# Substitutions in a minibinder against a YlbF family regulator

The target is a YlbF family regulator.

Target sequence: MNVMELAAELGKMIKADPRIEELNRARAAYEADKELQAAVNEYNAQSEALNQEYRKDTPDQEFLKLIEERIHALYKQISMNVNMVALNAAQDAVNSFMNEVNGEITYQITGERPCTHDCSTCSGCEH

Starting binder: SSAKKFKPNYVIFFILSLARSGRMSSEEAREEVREILKKVPNPSVREEAERMVEEFLEKVEKGELTKEDIDKLNEVLEKVARSLYYPEFQ

Predicted starting complex, target first:
Amino acid sequence: MNVMELAAELGKMIKADPRIEELNRARAAYEADKELQAAVNEYNAQSEALNQEYRKDTPDQEFLKLIEERIHALYKQISMNVNMVALNAAQDAVNSFMNEVNGEITYQITGERPCTHDCSTCSGCEH
Amino acid sequence: SSAKKFKPNYVIFFILSLARSGRMSSEEAREEVREILKKVPNPSVREEAERMVEEFLEKVEKGELTKEDIDKLNEVLEKVARSLYYPEFQ
């Protein structure tokens, strides 16, 4: 089996991993949640307004305060949404999985593993 | 594809704006942003973003923040947003 055949098999195994299946499910649930989508759309629009006001020569401080208060409320709403929580968790799991796969490949090439996790736990987090 | 993504660059900018306005300490803002940046797989992008955030917060504390600093921050944060996840799974 050559390198390209092994790479193809690796890709198939990654695609079939339960972490990827959960990511796909969580994305579909995120996209279908109309209340969440409305909150995200407004969050993005208000965030753009905040950025534009910050770049003015004389930003309106009262307007900034109102925008920041609205963004804060939207951030809390979005962060607590069950479908947003699930999507974030699924994305984190896939990132950790891919970090491990790529780390193993790098280790086999160089003898060293890159640190891709919070190193306060001395790499190889078991959670 | 029609669903809007929750953009991490806006979240980071919001946290940093709270630090500028005094509604959050620089130390608290730094930790909040670091938790987001841990998700960036590319270490070069992650380290660049960490340096930019530190420079931004230092200028906020010194009262030296300029429009150019905001433009530079936004450019780096857009790079973070494009790099937050592995491209295969975006």

All structures here are predicted, and effects on binding are judged from those models rather than measured.

## Trial 1

Changing binder valine 11 to isoleucine and phenylalanine 14 to glutamine leaves the modelled interface about as good, so the starting design remains the reference. Both sit in the first helix. Ile11 keeps valine's contact with target Tyr75 and adds Tyr43. Gln14 retains target Ile71 and trades the ring's packing against Glu68 and His72 for a hydrogen bond to Tyr43. Gains and losses may cancel.

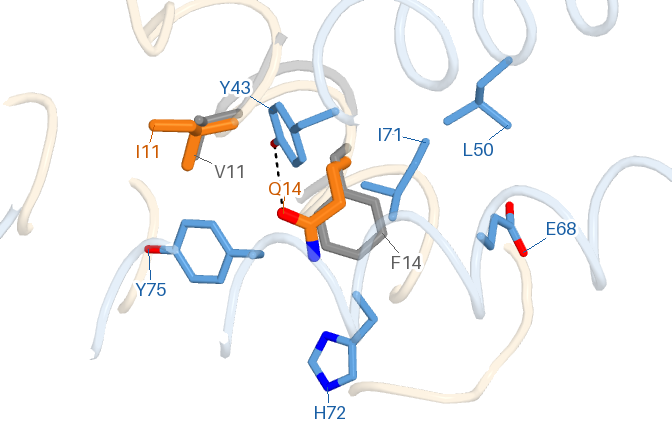
Valine 11 to isoleucine and phenylalanine 14 to glutamine, with old side chains gray, new ones orange, and target residues including Tyr43, Ile71 and Tyr75 blue. Only one of the repeated predictions is pictured each time, with dashes for its possible hydrogen bonds; a bond that most other predictions lack is treated as absent in the text.

## Trial 2

With binder lysine 67 to methionine and tyrosine 85 to lysine, the predicted effect is strongly negative, and both are dropped. No reliable complex emerges, so only the old contacts offer clues. Lys67, in the fourth helix, lies against target Arg55 and forms a salt bridge with Asp57, which neutral methionine cannot do. Tyr85, in the C-terminal loop, rests on target Gln91. Either change could be responsible.

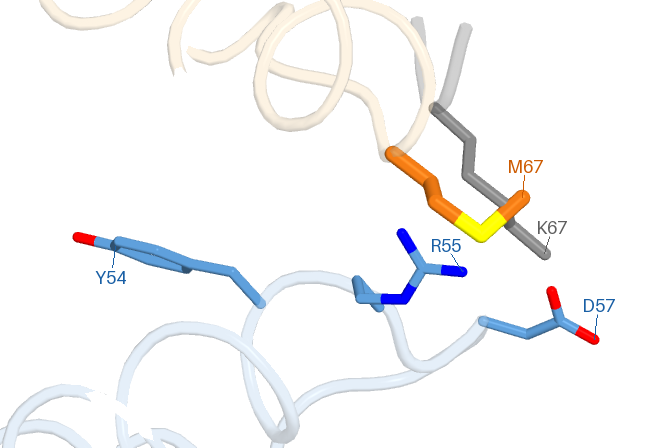
Lysine 67 to methionine, near target Tyr54, Arg55 and Asp57.

## Trial 3

Binder lysine 4 to phenylalanine, tyrosine 10 to lysine and tyrosine 85 to phenylalanine are together predicted to diminish binding sharply, and are discarded. The model cannot place this binder with confidence. In the reference, the Lys4 backbone hydrogen-bonds to target Tyr30 and Gln37, while Tyr10 covers Asn44 and Ser47 and bonds to Glu48. Position 85 loses only a hydroxyl, but the cause cannot be singled out.

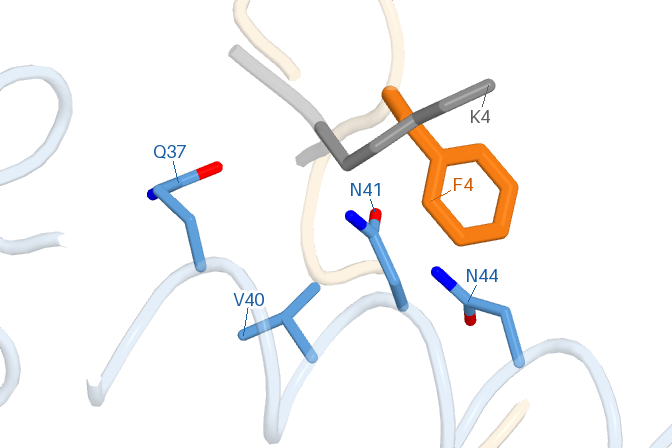
Lysine 4 to phenylalanine, beside target Gln37, Val40, Asn41 and Asn44.

## Trial 4

The modelled interface improves with binder arginine 20 to asparagine and arginine 23 to lysine, and this design becomes the reference. In the first helix, Arg20 simply lies against target Tyr54, whereas the shorter Asn20 also hydrogen-bonds to it. In the following loop, Arg23 only grazes target Lys65 and Glu68, but Lys23 forms a salt bridge with Glu68. Either polar contact could help, although binder Lys67 loses its bridge to target Asp57.

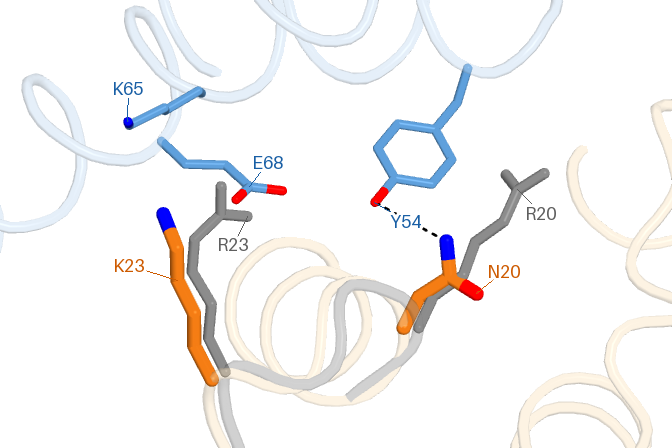
Arginine 20 to asparagine and arginine 23 to lysine, with target Tyr54, Lys65 and Glu68.

## Trial 5

A design with binder leucine 18 to phenylalanine, serine 21 to alanine and tyrosine 86 to leucine is expected to be a much weaker binder, so the reference stands. Phe18 newly reaches target His72, and position 21 still just brushes Glu68. In the C-terminal loop, however, Leu86 holds none of tyrosine's contacts: packing around target Asn95 and Met98, and hydrogen bonds to Asn99 and Asn102. That is the likeliest cost, though binder Lys23 also loses its salt bridge.

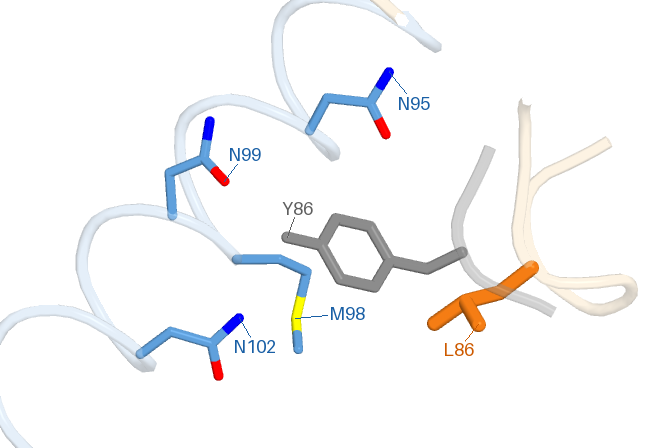
Tyrosine 86 to leucine, facing target Asn95, Met98, Asn99 and Asn102.

## Trial 6

Binder phenylalanine 14 to tryptophan, asparagine 74 to glutamine and tyrosine 85 to serine make the modelled interaction far weaker, and none is kept. Trp14 stays on target Ile71 and His72 but exchanges Glu68 for Tyr75. Gln74 preserves the hydrogen bond to target Asn51. Small Ser85 loses tyrosine's packing on target Gln91 and Asn95, the most visible loss, although the bulky tryptophan may also contribute.

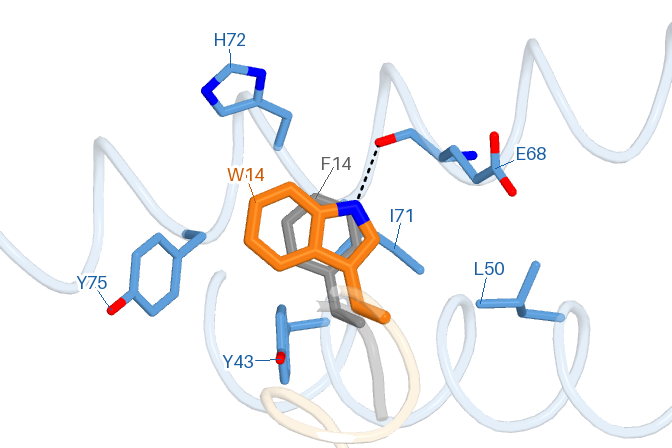
Phenylalanine 14 to tryptophan, among target Glu68, Ile71, His72 and Tyr75.

## Trial 7

For binder lysine 4 to proline and tyrosine 10 to aspartate, the predicted effect is neutral, and the reference is unchanged. In the N-terminal loop, Pro4 keeps the backbone hydrogen bond to target Tyr30, loses the one to Gln37, and nestles against Gln37, Val40 and Asn41. Asp10 still touches target Tyr43 and Ser47 but gives up Asn44 and the hydrogen bond to Glu48.

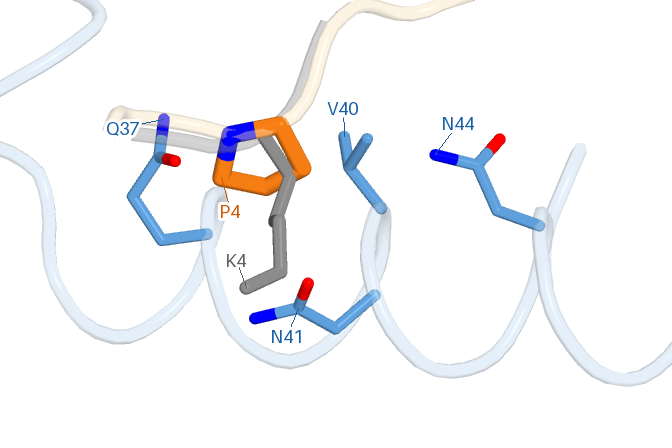
Lysine 4 to proline, next to target Gln37, Val40 and Asn41.

## Trial 8

Pairing binder lysine 4 to proline with leucine 84 to methionine is predicted to boost binding, and both enter the reference. Pro4 again adds packing on target Gln37 and Val40, and its ring may steady the loop. At the end of the fourth helix, Leu84 hardly meets target Asn95, whereas Met84 makes a backbone hydrogen bond to it. Proline also appears in the neutral trial 7, so methionine may supply the gain, or Asp10 may have masked a benefit there.

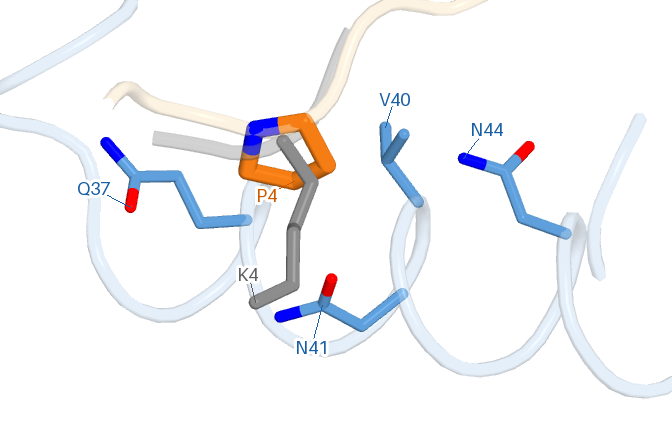
Lysine 4 to proline, with target Gln37, Val40, Asn41 and Asn44.

## Trial 9

The modelled interaction is about as strong after binder tyrosine 10 to aspartate and proline 41 to glutamine, which are not adopted. Asp10 again sheds target Asn44 and Glu48. Loop residue 41 goes from skimming target Asn95 and Asn99 to hydrogen-bonding with Asn99. Two neutral results with Asp10 suggest that the tyrosine is dispensable, though its partners could be compensating.

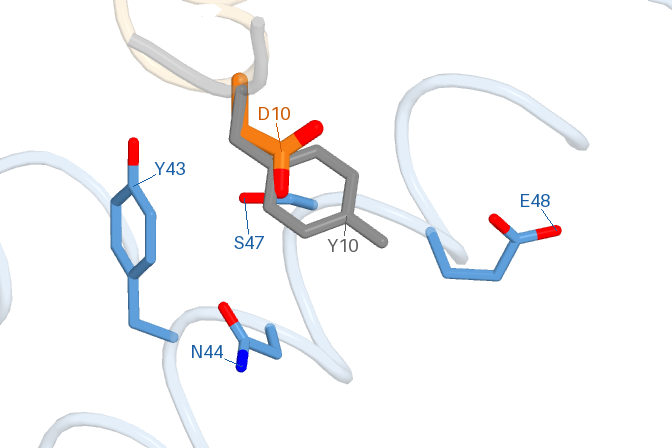
Tyrosine 10 to aspartate, opposite target Tyr43, Asn44, Ser47 and Glu48.

## Trial 10

Binder serine 2 to asparagine, aspartate 71 to glutamate and alanine 81 to glutamate yield what is expected to be a stronger binder, now the reference. Positions 2 and 81 make no lasting target contact before or after. In the fourth helix, Glu71 keeps aspartate's salt bridge to target Arg55 and also packs against it. The extra methylene plausibly gives a better reach, but indirect effects of the other substitutions remain possible.

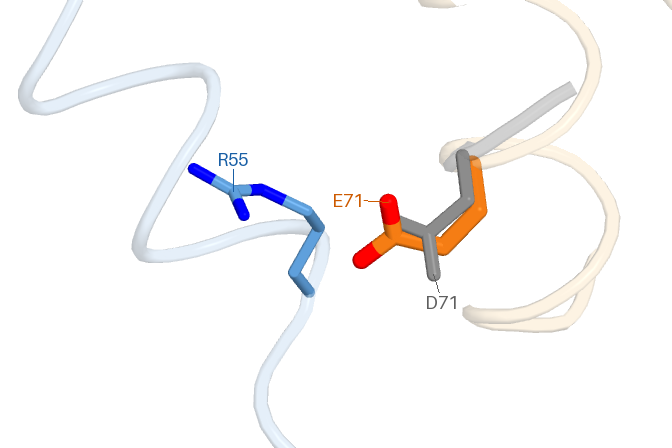
Aspartate 71 to glutamate, beside target Arg55.

## Trial 11

The modelled interface deteriorates with binder valine 11 to isoleucine, phenylalanine 14 to leucine and proline 41 to glutamine, so the reference holds. Ile11 adds a backbone hydrogen bond to target Tyr43, Leu14 touches Glu68, Ile71 and His72 just as phenylalanine does, and Gln41 settles on Asn95. Binder Glu71 stops packing on target Arg55, but otherwise the contacts do little to explain the decline.

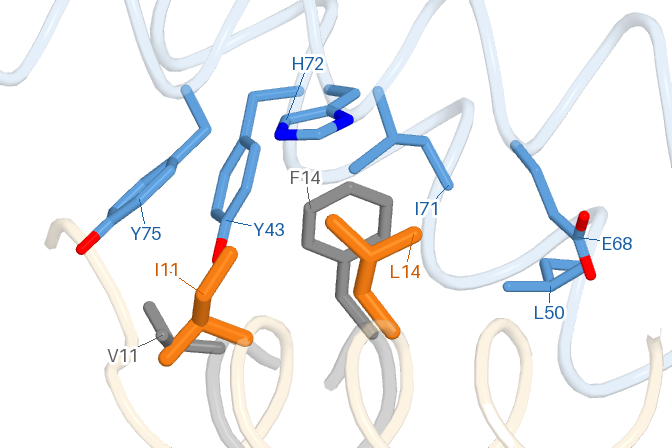
Valine 11 to isoleucine and phenylalanine 14 to leucine, near target Tyr43, Glu68, Ile71, His72 and Tyr75.

## Trial 12

Binder lysine 23 to leucine and glutamate 71 to glycine have essentially no predicted effect and are not carried forward. Both salt bridges disappear: Leu23 only grazes target Glu68, and Gly71 has no side chain to reach Arg55. Exposed ion pairs compete with water and often contribute little, which may apply here. This cautions against crediting those bridges for the gains in trials 4 and 10.

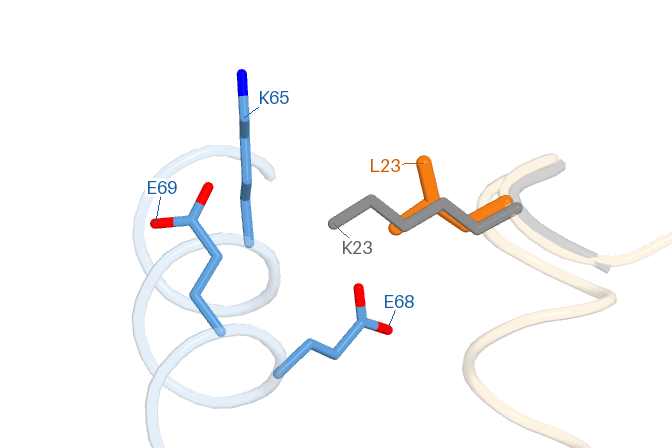
Lysine 23 to leucine, near target Lys65, Glu68 and Glu69.

## Trial 13

With binder lysine 5 to threonine, phenylalanine 6 to tryptophan and proline 41 to glutamine, the modelled interaction gets weaker, and the set is rejected. Thr5 keeps the backbone hydrogen bond to target Asn44, and Gln41 rests on Asn95. Phe6 occupies a hydrophobic pocket of target Val40, Tyr43, Tyr75, Ile78 and Met84; Trp6 touches all of these plus Ser79. Its bulk may disturb the first helix, where binder Tyr10, Phe14 and Ser17 lose contacts.

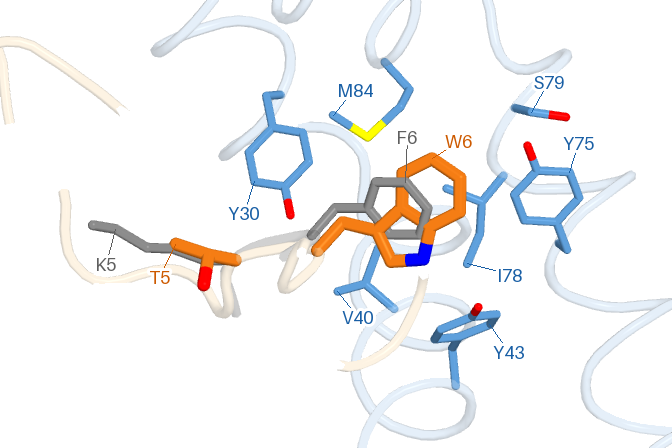
Lysine 5 to threonine and phenylalanine 6 to tryptophan, with target Val40, Tyr43, Tyr75, Ile78, Ser79 and Met84.

## Trial 14

The predicted effect of binder phenylalanine 6 to leucine and lysine 23 to arginine is negative, and the reference stays. Arg23 maintains the salt bridge to target Glu68, but Leu6 reaches only Tyr43 in the pocket. An underfilled pocket is the likely cause. Together with the tryptophan result, this suggests that phenylalanine is about the right size.

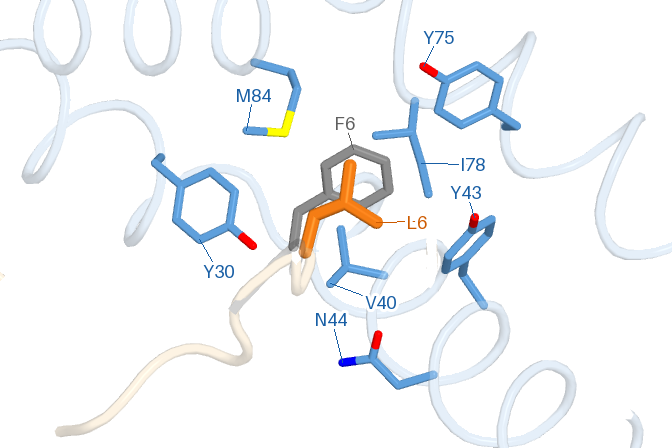
Phenylalanine 6 to leucine, with target Val40, Tyr43, Tyr75, Ile78 and Met84.

## Trial 15

Binder tyrosine 86 to phenylalanine and phenylalanine 89 to histidine are predicted to diminish binding greatly, and neither is retained. Phe86 packs on target Val94 and Met98 but, lacking the hydroxyl, loses the hydrogen bonds to Asn99 and Asn102. Phe89 lies among target Ile14, Ile20, Val94 and Met98, with its backbone bonded to Arg27; His89 makes no stable contact. Its polar ring probably suits this greasy patch poorly, though both losses may count.

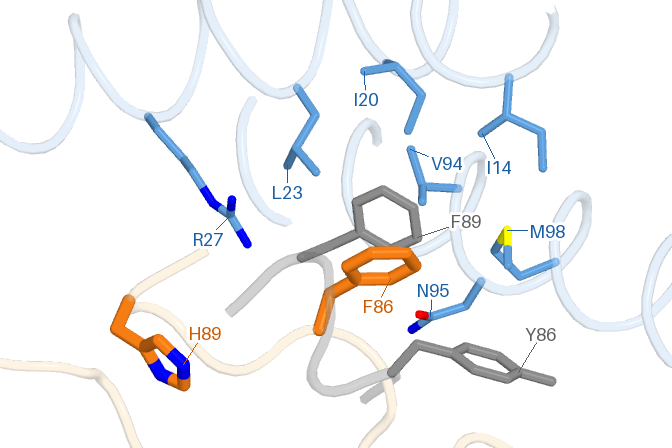
Tyrosine 86 to phenylalanine and phenylalanine 89 to histidine, with target Ile14, Ile20, Arg27, Val94 and Met98.

## Trial 16

After binder lysine 5 to leucine, tyrosine 85 to histidine and phenylalanine 89 to isoleucine, the modelled interface deteriorates, and all are set aside. The binder shifts on the target. Leu5 trades the backbone bond to target Asn44 for packing on Met84, His85 leaves Gln91, and Ile89 touches Leu23 and Arg27 instead of the hydrophobic patch. Hydrophobicity alone may not suffice at 89, but with both terminal loops altered, the cause is uncertain.

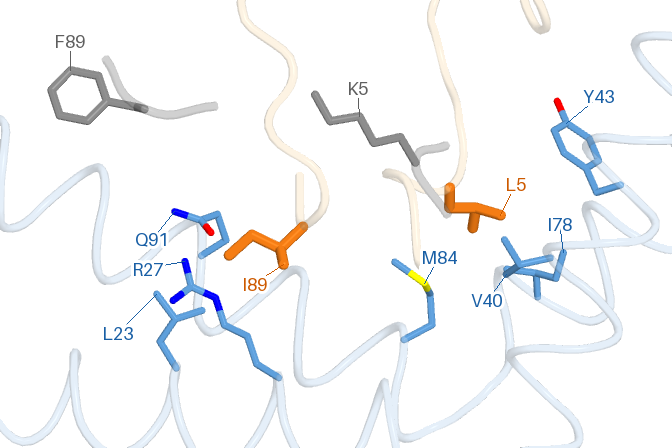
Lysine 5 to leucine and phenylalanine 89 to isoleucine, with the old binder laid onto the new pose, near target Leu23, Arg27 and Met84.

## Trial 17

Binder serine 21 to aspartate and tyrosine 86 to alanine give what is expected to be a weaker binder, leaving the reference in place. Ser21 hydrogen-bonds to target Glu68, whereas Asp21 puts a negative charge beside that carboxylate. Ala86 scarcely reaches target Asn95 and loses Met98, Asn99 and Asn102. Repulsion and the missing tyrosine could each contribute.

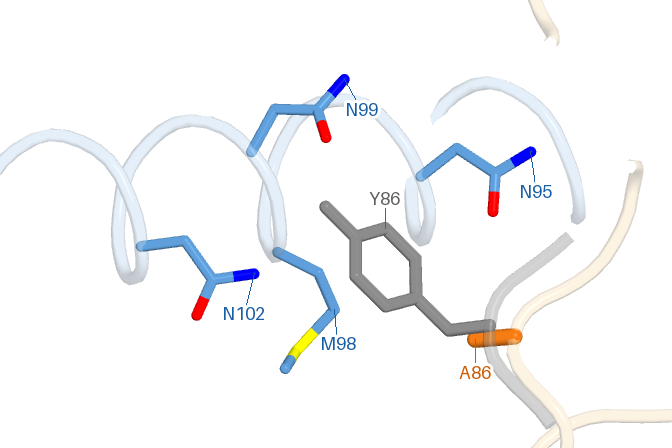
Tyrosine 86 to alanine, facing target Asn95, Met98, Asn99 and Asn102.

## The best design and what the target favors

The best design comes from trial 10, with a confidently modelled interface far better than the starting one. It carries Asn2, Pro4, Asn20, Lys23, Glu71, Glu81 and Met84.

Final binder: SNAPKFKPNYVIFFILSLANSGKMSSEEAREEVREILKKVPNPSVREEAERMVEEFLEKVEKGELTKEDIEKLNEVLEKVERSMYYPEFQ

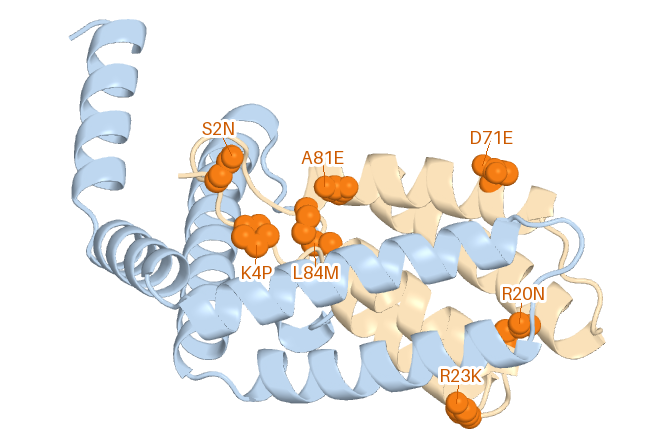
The final complex, with the target pale blue, the binder pale orange and side chains that differ from the start as orange spheres.

Because substitutions always came in groups, lessons about single positions are inferences. The predictions chiefly favor keeping the aromatics in the binder's terminal loops. Phe6 fits the pocket around target Tyr43, Tyr75 and Ile78, and Phe89 covers target Ile14, Ile20, Val94 and Met98. Tyr86 offers a ring to target Met98 and a hydroxyl to Asn99 and Asn102, while Tyr85 rests on Gln91. Every design replacing any of these fares worse.

Between the loops, binder Phe13 and Phe14 pack along the target's helices, though glutamine is tolerated at 14 alongside Ile11. The favored designs place small polar binder residues at 17, 20 and 21, hydrogen-bonding to target Tyr54 and Glu68, with proline at 4 and methionine at 84. Binder Tyr10 and the salt bridges from 23 and 71 look more negotiable.

The predictions argue against resizing binder residue 6, putting a polar or smaller side chain at 89, removing the hydroxyl at 86, or bringing an acid next to target Glu68.